The starting design was an antibody Fv that sat across a mostly helical face of its target, a histidine kinase. Structures and binding effects here are model predictions, so experiments might show something different.

Target: MPQHDATMAFSRPGGEASGRSRSRSRLLDLEHLSRQTMGDRALEQEVLAMFSHHIGAIRDGIAGADEAERRRLAHTLKGSARSVGAFALADCAQRIEVDPFDRASLSRLAALIGEVRDFIAAISR

Starting design: VH: QITLKESGPTLVKPTQTLTLTCTFSGFSLDEFDLDISWIRQPPGKALEWLASIWITGLKTYNPSLKSRLTVTKDTSKNQVVLTMTNMDPVDTATYYCARLLPYTFDYWGQGTLVTVSS VL: DIQMTQSPSSLSTSVGDRVTITCRASQDIDIDLAWYQQKPGKAPKLLIYDASNLASGVASRFSGSGSGTDFTFTISSLQPEDVATYFCQQYRSPPYTFGQGTKLEIK

The predicted pose of the binder on its target:
Amino acid sequence: MPQHDATMAFSRPGGEASGRSRSRSRLLDLEHLSRQTMGDRALEQEVLAMFSHHIGAIRDGIAGADEAERRRLAHTLKGSARSVGAFALADCAQRIEVDPFDRASLSRLAALIGEVRDFIAAISR
Amino acid sequence: QITLKESGPTLVKPTQTLTLTCTFSGFSLDEFDLDISWIRQPPGKALEWLASIWITGLKTYNPSLKSRLTVTKDTSKNQVVLTMTNMDPVDTATYYCARLLPYTFDYWGQGTLVTVSS
Amino acid sequence: DIQMTQSPSSLSTSVGDRVTITCRASQDIDIDLAWYQQKPGKAPKLLIYDASNLASGVASRFSGSGSGTDFTFTISSLQPEDVATYFCQQYRSPPYTFGQGTKLEIK
Repeated sequence: MPQHDATMAFSRPGGEASGRSRSRSRLLDLEHLSRQTMGDRALEQEVLAMFSHHIGAIRDGIAGADEAERRRLAHTLKGSARSVGAFALADCAQRIEVDPFDRASLSRLAALIGEVRDFIAAISR
Repeated sequence: QITLKESGPTLVKPTQTLTLTCTFSGFSLDEFDLDISWIRQPPGKALEWLASIWITGLKTYNPSLKSRLTVTKDTSKNQVVLTMTNMDPVDTATYYCARLLPYTFDYWGQGTLVTVSS
Repeated sequence: DIQMTQSPSSLSTSVGDRVTITCRASQDIDIDLAWYQQKPGKAPKLLIYDASNLASGVASRFSGSGSGTDFTFTISSLQPEDVATYFCQQYRSPPYTFGQGTKLEIK
């Protein structure tokens, strides 16, 4: 299976160097999600299931959408991806929000959505 | 265009239950990005997060207020409702609903001042 | 709960001046920090997220920096329309908490 084990991250100690940015190599930061759900494992599973369904719908619809709708979908995806710790996906959504006709970013978005959905499915068993 | 508007009583007596309604347009509650939160701001004080309701109907509450708060949604009316029991003069504040995208608040209602007295 | 402490609590300065406001978290919040502007009688407006990213439609004179526990918000050249209260918010962990705010005025 592709990179689900490589995307696990441990929280960093406090006080690391200023100017840090979010890791782009992780598909999903599960520690981030656990903090946001206050450790509620049932809520974590529901959030991940809802997110997996939602990003699949975006993948299926965004290429056929007009400019305004692409910006809206990209904006929404950026926020929801950040909420579950899918930061590489959020960055890709940001590029589409800025330039809705960037074919490379649209292609990369589809690939990332597939990888994230596969990872969620793997950890949900 | 996304809009949010708070409605409800502006004056409440101590011990009464406050019910506030957030009515929205420009999006639907069945979209993933429609997590609605309630936030209050006492006069001259910091904002305080109260509760959020997720698109699935799941709810998270500020632990310090959880026993007093209930949040619900009515998708047929595009509304989210906050109920807060046993109001006290210290609960006097402007109450906002806001879209939680997530964990930052990028669309806000105009706010409604609720005064708890006499 | 993560406490957010801002300084100064108020600031009076002149149009064109550089403004700096700081926010300190009681524990490491990485870069999970936002800055808001609130004008009297209005709802807050998101300016900066992830400590340094400018929100859509926000003027480039606004900026933010920092990570961990110490964060800085800057207005490079104060404009008359920037009179407002500014505050930070952490979203590392619920409950989400806000700074007390910095009231910015023009001399």

Binder residues are marked heavy or light and numbered sequentially along each chain. Heavy Phe32, Trp54 and Leu58 covered a largely hydrophobic patch around target Leu43, Val47, Met50 and Phe51. CDR-H3 lay along the helix bearing target His75, Gly79 and Ser83, while CDR-L3 met target Arg35, Gln36 and Met38. Each variant was compared with the reference, the best design up to that point.

Swapping heavy Tyr103 to Arg and light Tyr91 to His was predicted to make the binder more potent than the start. The heavy tyrosine, in CDR-H3, had rested against target Gln36 and Ser83, and the light one, in CDR-L3, had hydrogen-bonded to target Gln36 and Arg82. Their replacements only grazed the target in a shifted pose, so the contacts did not explain the gain. This variant became the reference.

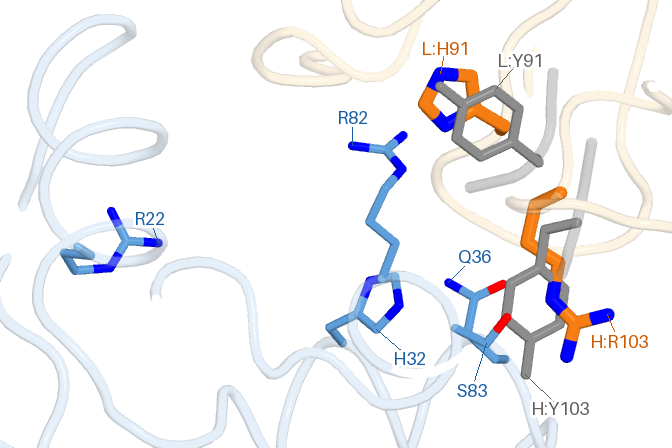
Heavy Tyr103 to Arg and light Tyr91 to His near target Gln36, Arg82 and Ser83, with old side chains gray, new ones orange and the target blue. Dashes in these pictures mark polar contacts in a single prediction; the text counts only contacts that most of the models share.

With heavy Trp54 changed to Gln, predicted affinity fell sharply. This CDR-H2 ring had leaned on target Val47, and the variant could not be placed reliably. A smaller, polar amide was probably poor cover for that hydrophobic surface.

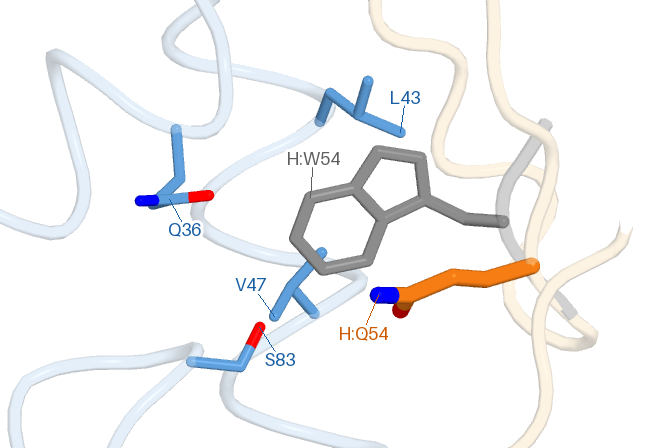
Heavy Trp54 to Gln beside target Leu43 and Val47.

For light Asp30 to Thr, the computed effect on binding was strongly unfavorable. This CDR-L1 aspartate had no lasting target contact, and the variant's pose was uncertain, leaving the loss unexplained.

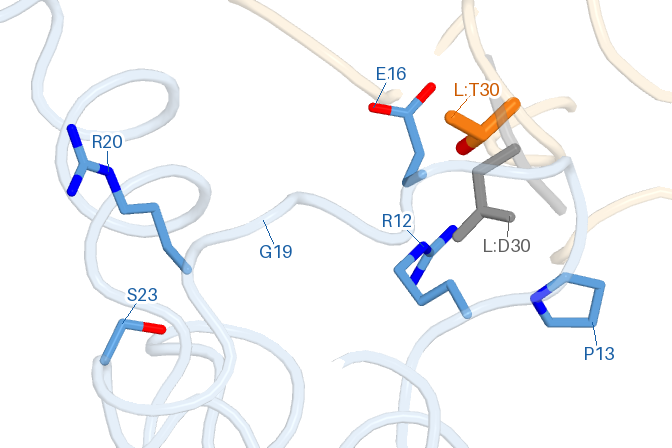
Light Asp30 to Thr with target Glu16, Arg20 and Ser23.

Heavy Pro102 to Trp was expected to leave the binder far less potent. The CDR-H3 proline had sat against target Arg82, and no dependable pose emerged with tryptophan. In these surroundings, the loop may have been unable to fit a large ring.

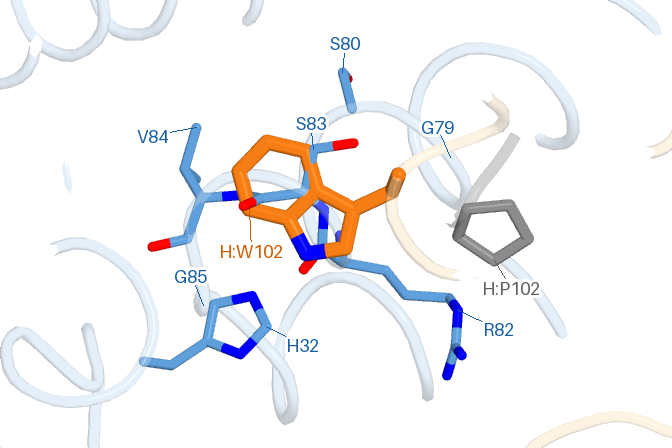
Heavy Pro102 to Trp, overlaid on the reference pose, near target Gly79, Arg82 and Ser83.

With light Pro94 swapped to Asn, modelled affinity dropped steeply. The CDR-L3 proline had nestled against target Arg35, Gln36 and Met38, whereas the variant had no clear placement. This reference may have relied on proline's rigidity to hold the loop.

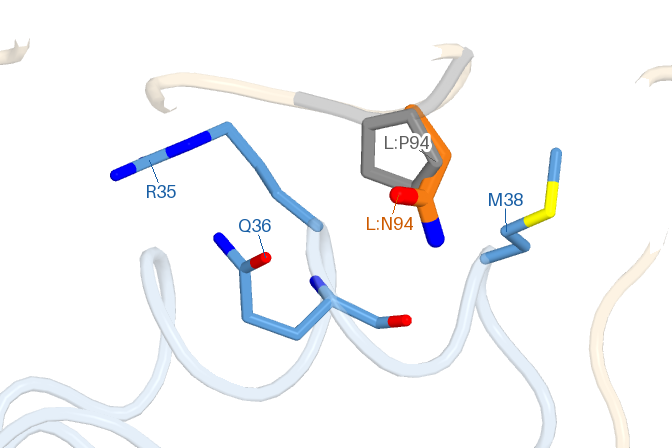
Light Pro94 to Asn, overlaid on the reference pose, by target Arg35, Gln36 and Met38.

Light Tyr96 to Trp had a strongly unfavorable predicted effect. The tyrosine, in CDR-L3, had hydrogen-bonded to target Gln36. Tryptophan is bulkier and lacks the hydroxyl, which may be why no convincing complex was found.

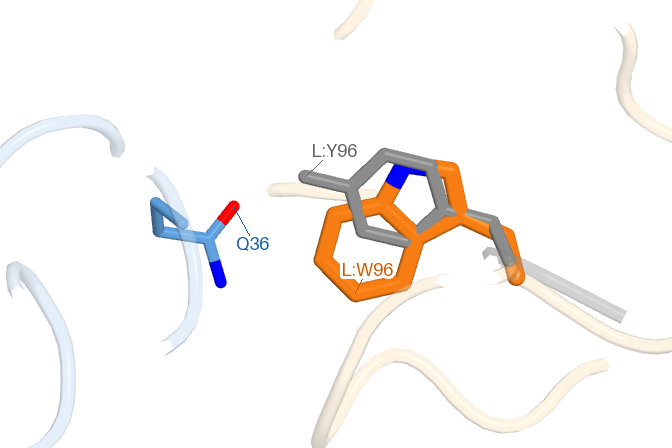
Light Tyr96 to Trp beside target Gln36.

Together, heavy Ser28 to Pro, heavy Pro102 to Trp and light Pro94 to Asn were predicted to weaken binding greatly. The CDR-H1 serine had made no stable contact, and the variant's pose was unresolved. The other two swaps had each been costly alone, so the new proline's role could not be judged.

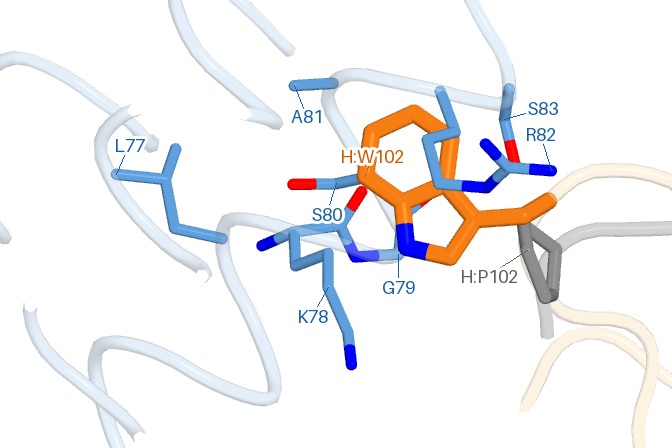
Heavy Pro102 to Trp, overlaid on the reference pose, along target Leu77 to Ser83.

With heavy Trp54 to Ile and heavy Asp106 to Asn introduced, computed affinity fell a long way. The tryptophan had covered target Val47, while the CDR-H3 aspartate had only brushed target His75. No reliable pose resulted. Isoleucine may have been too small despite being hydrophobic, although the swaps were not separated.

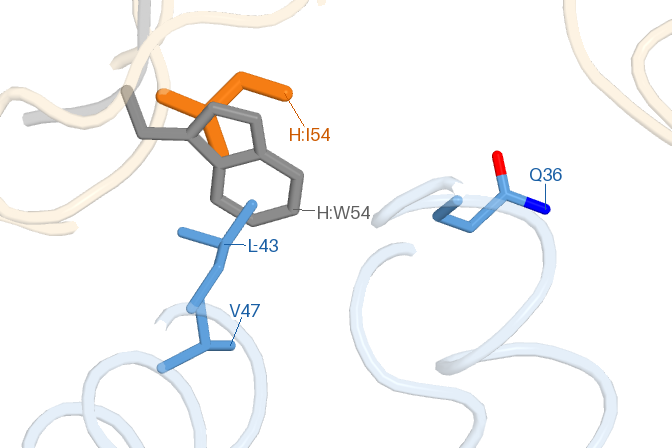
Heavy Trp54 to Ile, overlaid on the reference pose, near target Leu43 and Val47.

For light Arg92 to Asp with light Pro94 to Asn, the predicted effect was unfavorable. Light Asp92 replaced a like-charge pairing at target Arg35 with salt bridges to target Arg20 and Arg35, and light Asn94 hydrogen-bonded to the backbone of target Arg35 and Gln36. However, the pose moved, parting heavy Leu101 from target Gly79 and light Tyr49 from target Arg82. Those losses may have outweighed the better charge match.

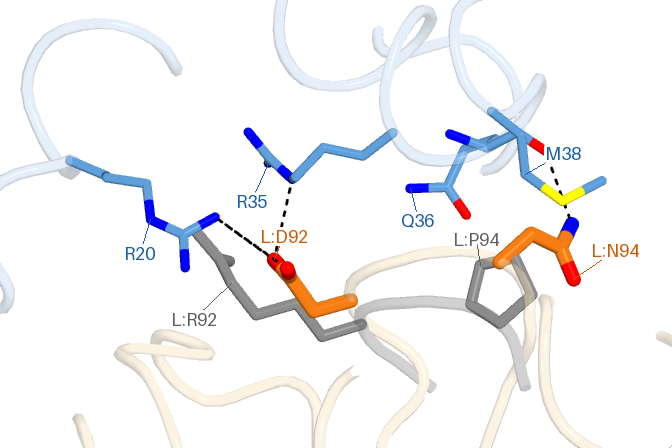
Light Arg92 to Asp and Pro94 to Asn among target Arg20, Arg35, Gln36 and Met38.

Heavy Thr60 to Leu, heavy Pro102 to Trp and light Pro94 to Asn were jointly expected to make the binder much less potent. The CDR-H2 threonine had touched target Met38. Leucine could suit that nonpolar neighbor, but it did not rescue the two proline swaps, and the placement was uncertain.

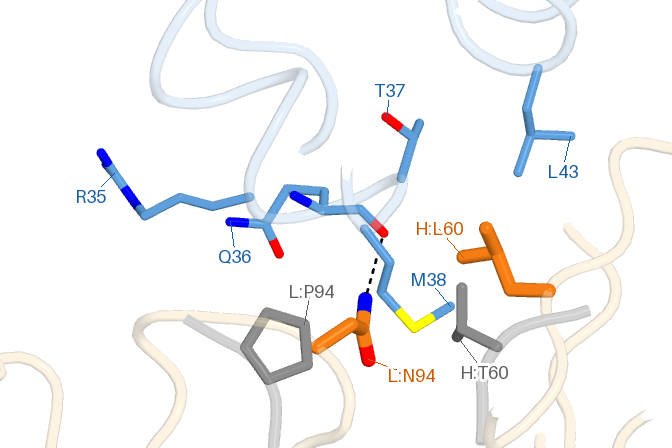
Light Pro94 to Asn and heavy Thr60 to Leu around target Gln36, Thr37 and Met38.

With heavy Pro102 changed to Asp, predicted affinity fell. Aspartate still lay against target Arg82 but formed no salt bridge with it. The binder shifted, gaining a hydrogen bond from heavy Asp33 to target His75, while heavy Ile55 left target Met50 and heavy Leu101 left target Gly79. The opposite charge apparently did not repay the lost packing.

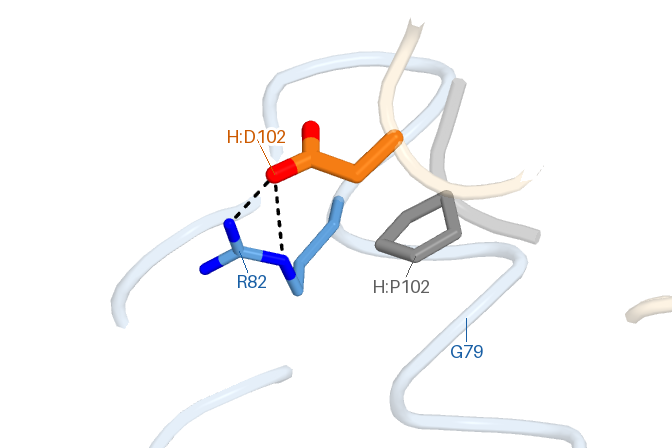
Heavy Pro102 to Asp near target Gly79 and Arg82.

For heavy Asp35 to Arg, heavy Thr60 to Leu and heavy Pro102 to Trp, the computed effect on binding was strongly favorable. In a shifted pose, heavy Trp102 lay over target His75, Thr76 and Gly79 and hydrogen-bonded to target Ser80. Glycine's lack of a side chain plausibly left room for the ring. Heavy Leu60 reached target Thr37 as well as Met38, and heavy Asp33 gained a hydrogen bond to target Ser83.

Heavy position 35, in CDR-H1, made no persistent target contact before or after, so any influence was probably indirect. Tryptophan alone had been costly, and the gain belonged to the combination. This variant became the reference.

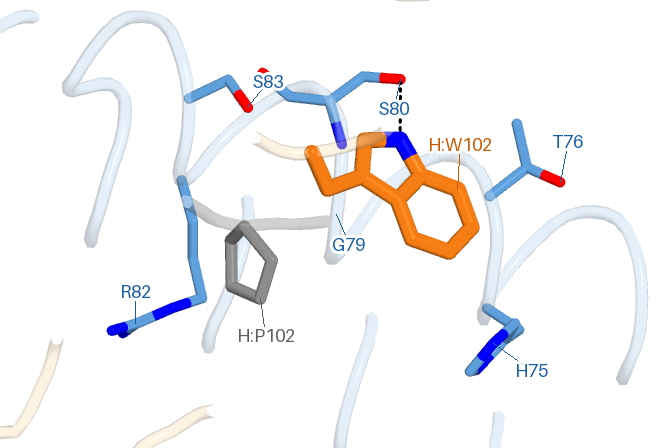
Heavy Pro102 to Trp with target His75, Thr76, Gly79 and Ser80.

Heavy Phe32 to Leu with heavy Lys59 to Pro was predicted to render the binder far less potent. Leucine, in CDR-H1, kept the ring's contacts with target Met50, Phe51 and Ser80 but lost target Val47, His54 and Val84. The CDR-H2 lysine had only skimmed target Leu43, and proline made no steady contact. An underfilled patch was a likely cause, though proline may also have strained its loop.

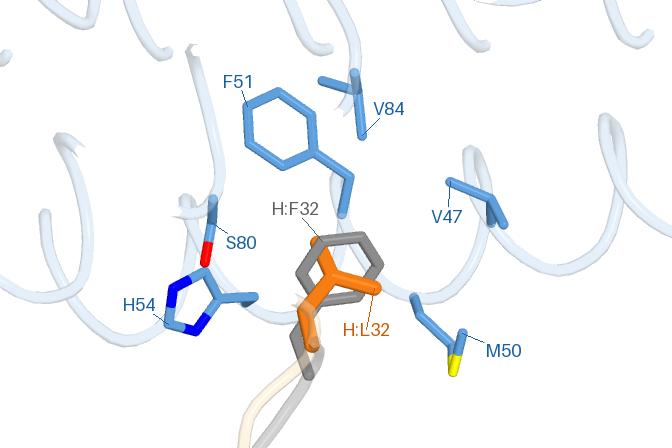
Heavy Phe32 to Leu among target Val47, Met50, Phe51, His54, Ser80 and Val84.

With heavy Arg103 swapped to Glu, modelled affinity dropped sharply. Arginine had rested on target Ser83, close to the like charge of target Arg82. Glutamate instead hydrogen-bonded to target His32 and touched target Gln36. The pose changed, breaking the salt bridge from light Asp32 to target Arg82 and trimming the packing of heavy Trp54 and Trp102. Removing an apparent repulsion seemed to cost more elsewhere.

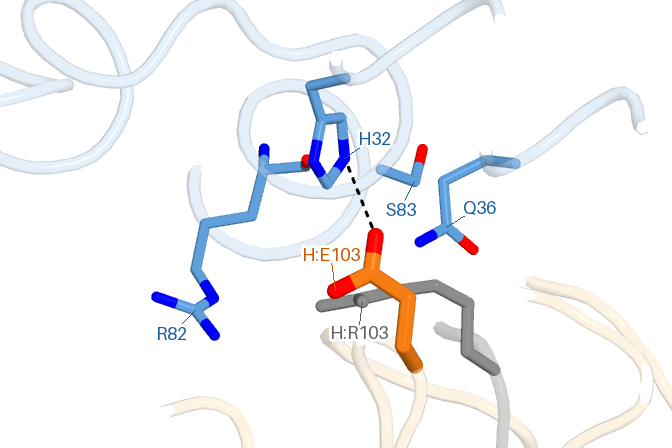
Heavy Arg103 to Glu near target His32, Gln36, Arg82 and Ser83.

Heavy Trp54 to Ile, heavy Trp102 to Arg and heavy Arg103 to Asn had a strongly unfavorable predicted effect. The variant gave up one ring on target Leu43 and Met50, another over target Gly79, and the arginine at target Ser83. It had no trustworthy pose. Lost aromatic packing probably contributed, but no single swap could be blamed.

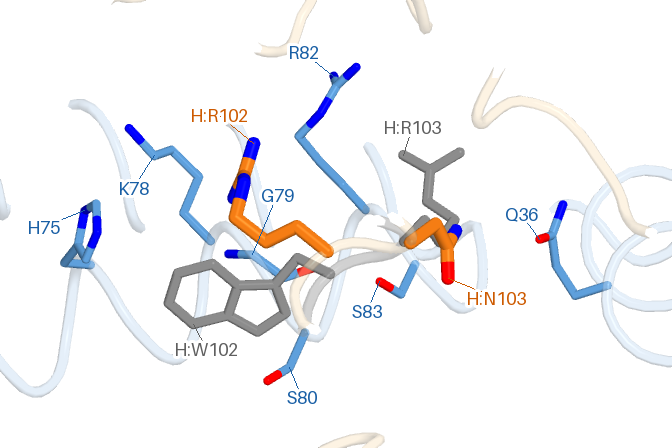
Heavy Trp102 to Arg and Arg103 to Asn, overlaid on the reference pose, near target His75, Gly79, Arg82 and Ser83.

Heavy Trp54 to Ser with light Ser93 to Tyr was expected to weaken binding greatly. The CDR-L3 tyrosine kept the contact with target Arg35 and added a hydrogen bond to target His32, but heavy Ser54 no longer reached target Leu43 or Met50. Every variant lacking heavy Trp54 fared much worse, which pointed to the missing ring.

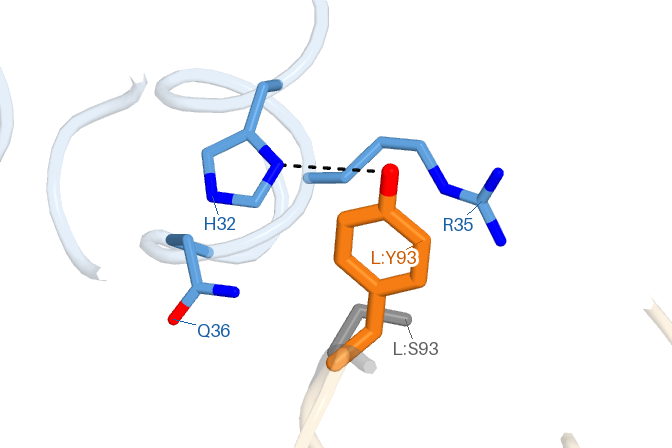
Light Ser93 to Tyr beside target His32, Arg35 and Gln36.

With light Pro94 to Asn introduced into the current reference, predicted affinity rose. Asparagine kept proline's packing against target Gln36 and Met38 and added hydrogen bonds to the backbone of target Arg35 and Gln36. Unlike proline, it offers both a backbone NH and a side-chain amide. The same swap had hurt earlier, so the intervening heavy swaps may have positioned the loop to benefit. This variant became the reference.

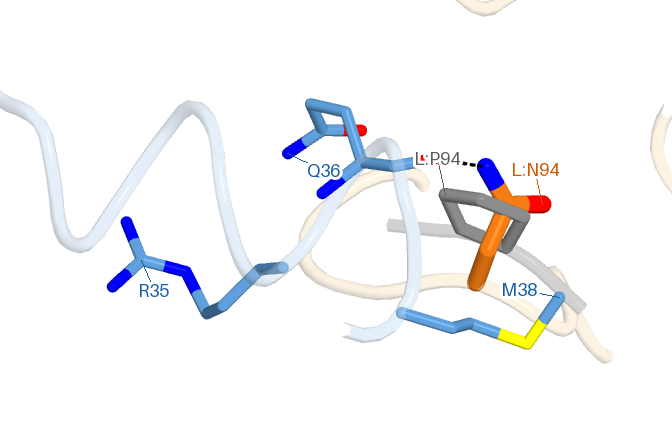
Light Pro94 to Asn with target Arg35, Gln36 and Met38.

That last variant was the best overall, with far better predicted binding than the start and a confidently modelled interface. It carried heavy Asp35 to Arg, Thr60 to Leu, Pro102 to Trp and Tyr103 to Arg, plus light Tyr91 to His and Pro94 to Asn.

Final design: VH: QITLKESGPTLVKPTQTLTLTCTFSGFSLDEFDLRISWIRQPPGKALEWLASIWITGLKLYNPSLKSRLTVTKDTSKNQVVLTMTNMDPVDTATYYCARLLWRTFDYWGQGTLVTVSS VL: DIQMTQSPSSLSTSVGDRVTITCRASQDIDIDLAWYQQKPGKAPKLLIYDASNLASGVASRFSGSGSGTDFTFTISSLQPEDVATYFCQQHRSNPYTFGQGTKLEIK

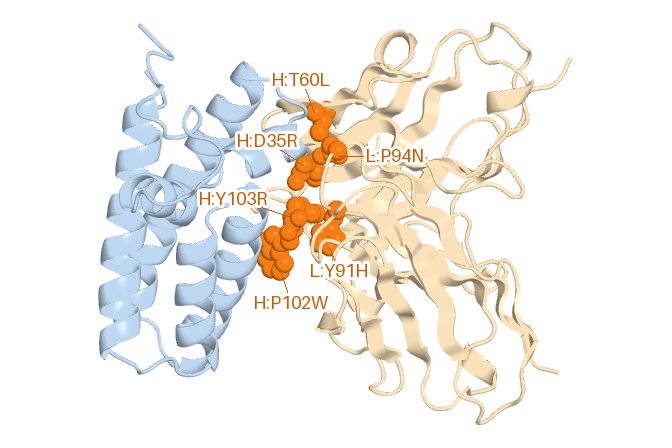
The whole final complex, with the target pale blue, the binder pale orange and side chains that differ from the start as orange spheres.

Against this target, the predictions favored large aromatics at heavy 32 and 54 to cover the patch around target Met50. They also favored tryptophan at heavy 102 over target Gly79, though only alongside heavy Arg35 and Leu60, the latter against target Met38. Around target Arg35 and Gln36, they favored hydrogen bonds from light Tyr96, the backbone of light Arg92 and, once those heavy swaps were in place, light Asn94.

The predictions argued against shrinking the aromatics, enlarging light Tyr96, changing light Asp30 to Thr, or placing an acid at heavy 102 or 103 merely because target Arg82 was near. Both prolines, heavy 102 and light 94, were worth replacing only in the company of other swaps.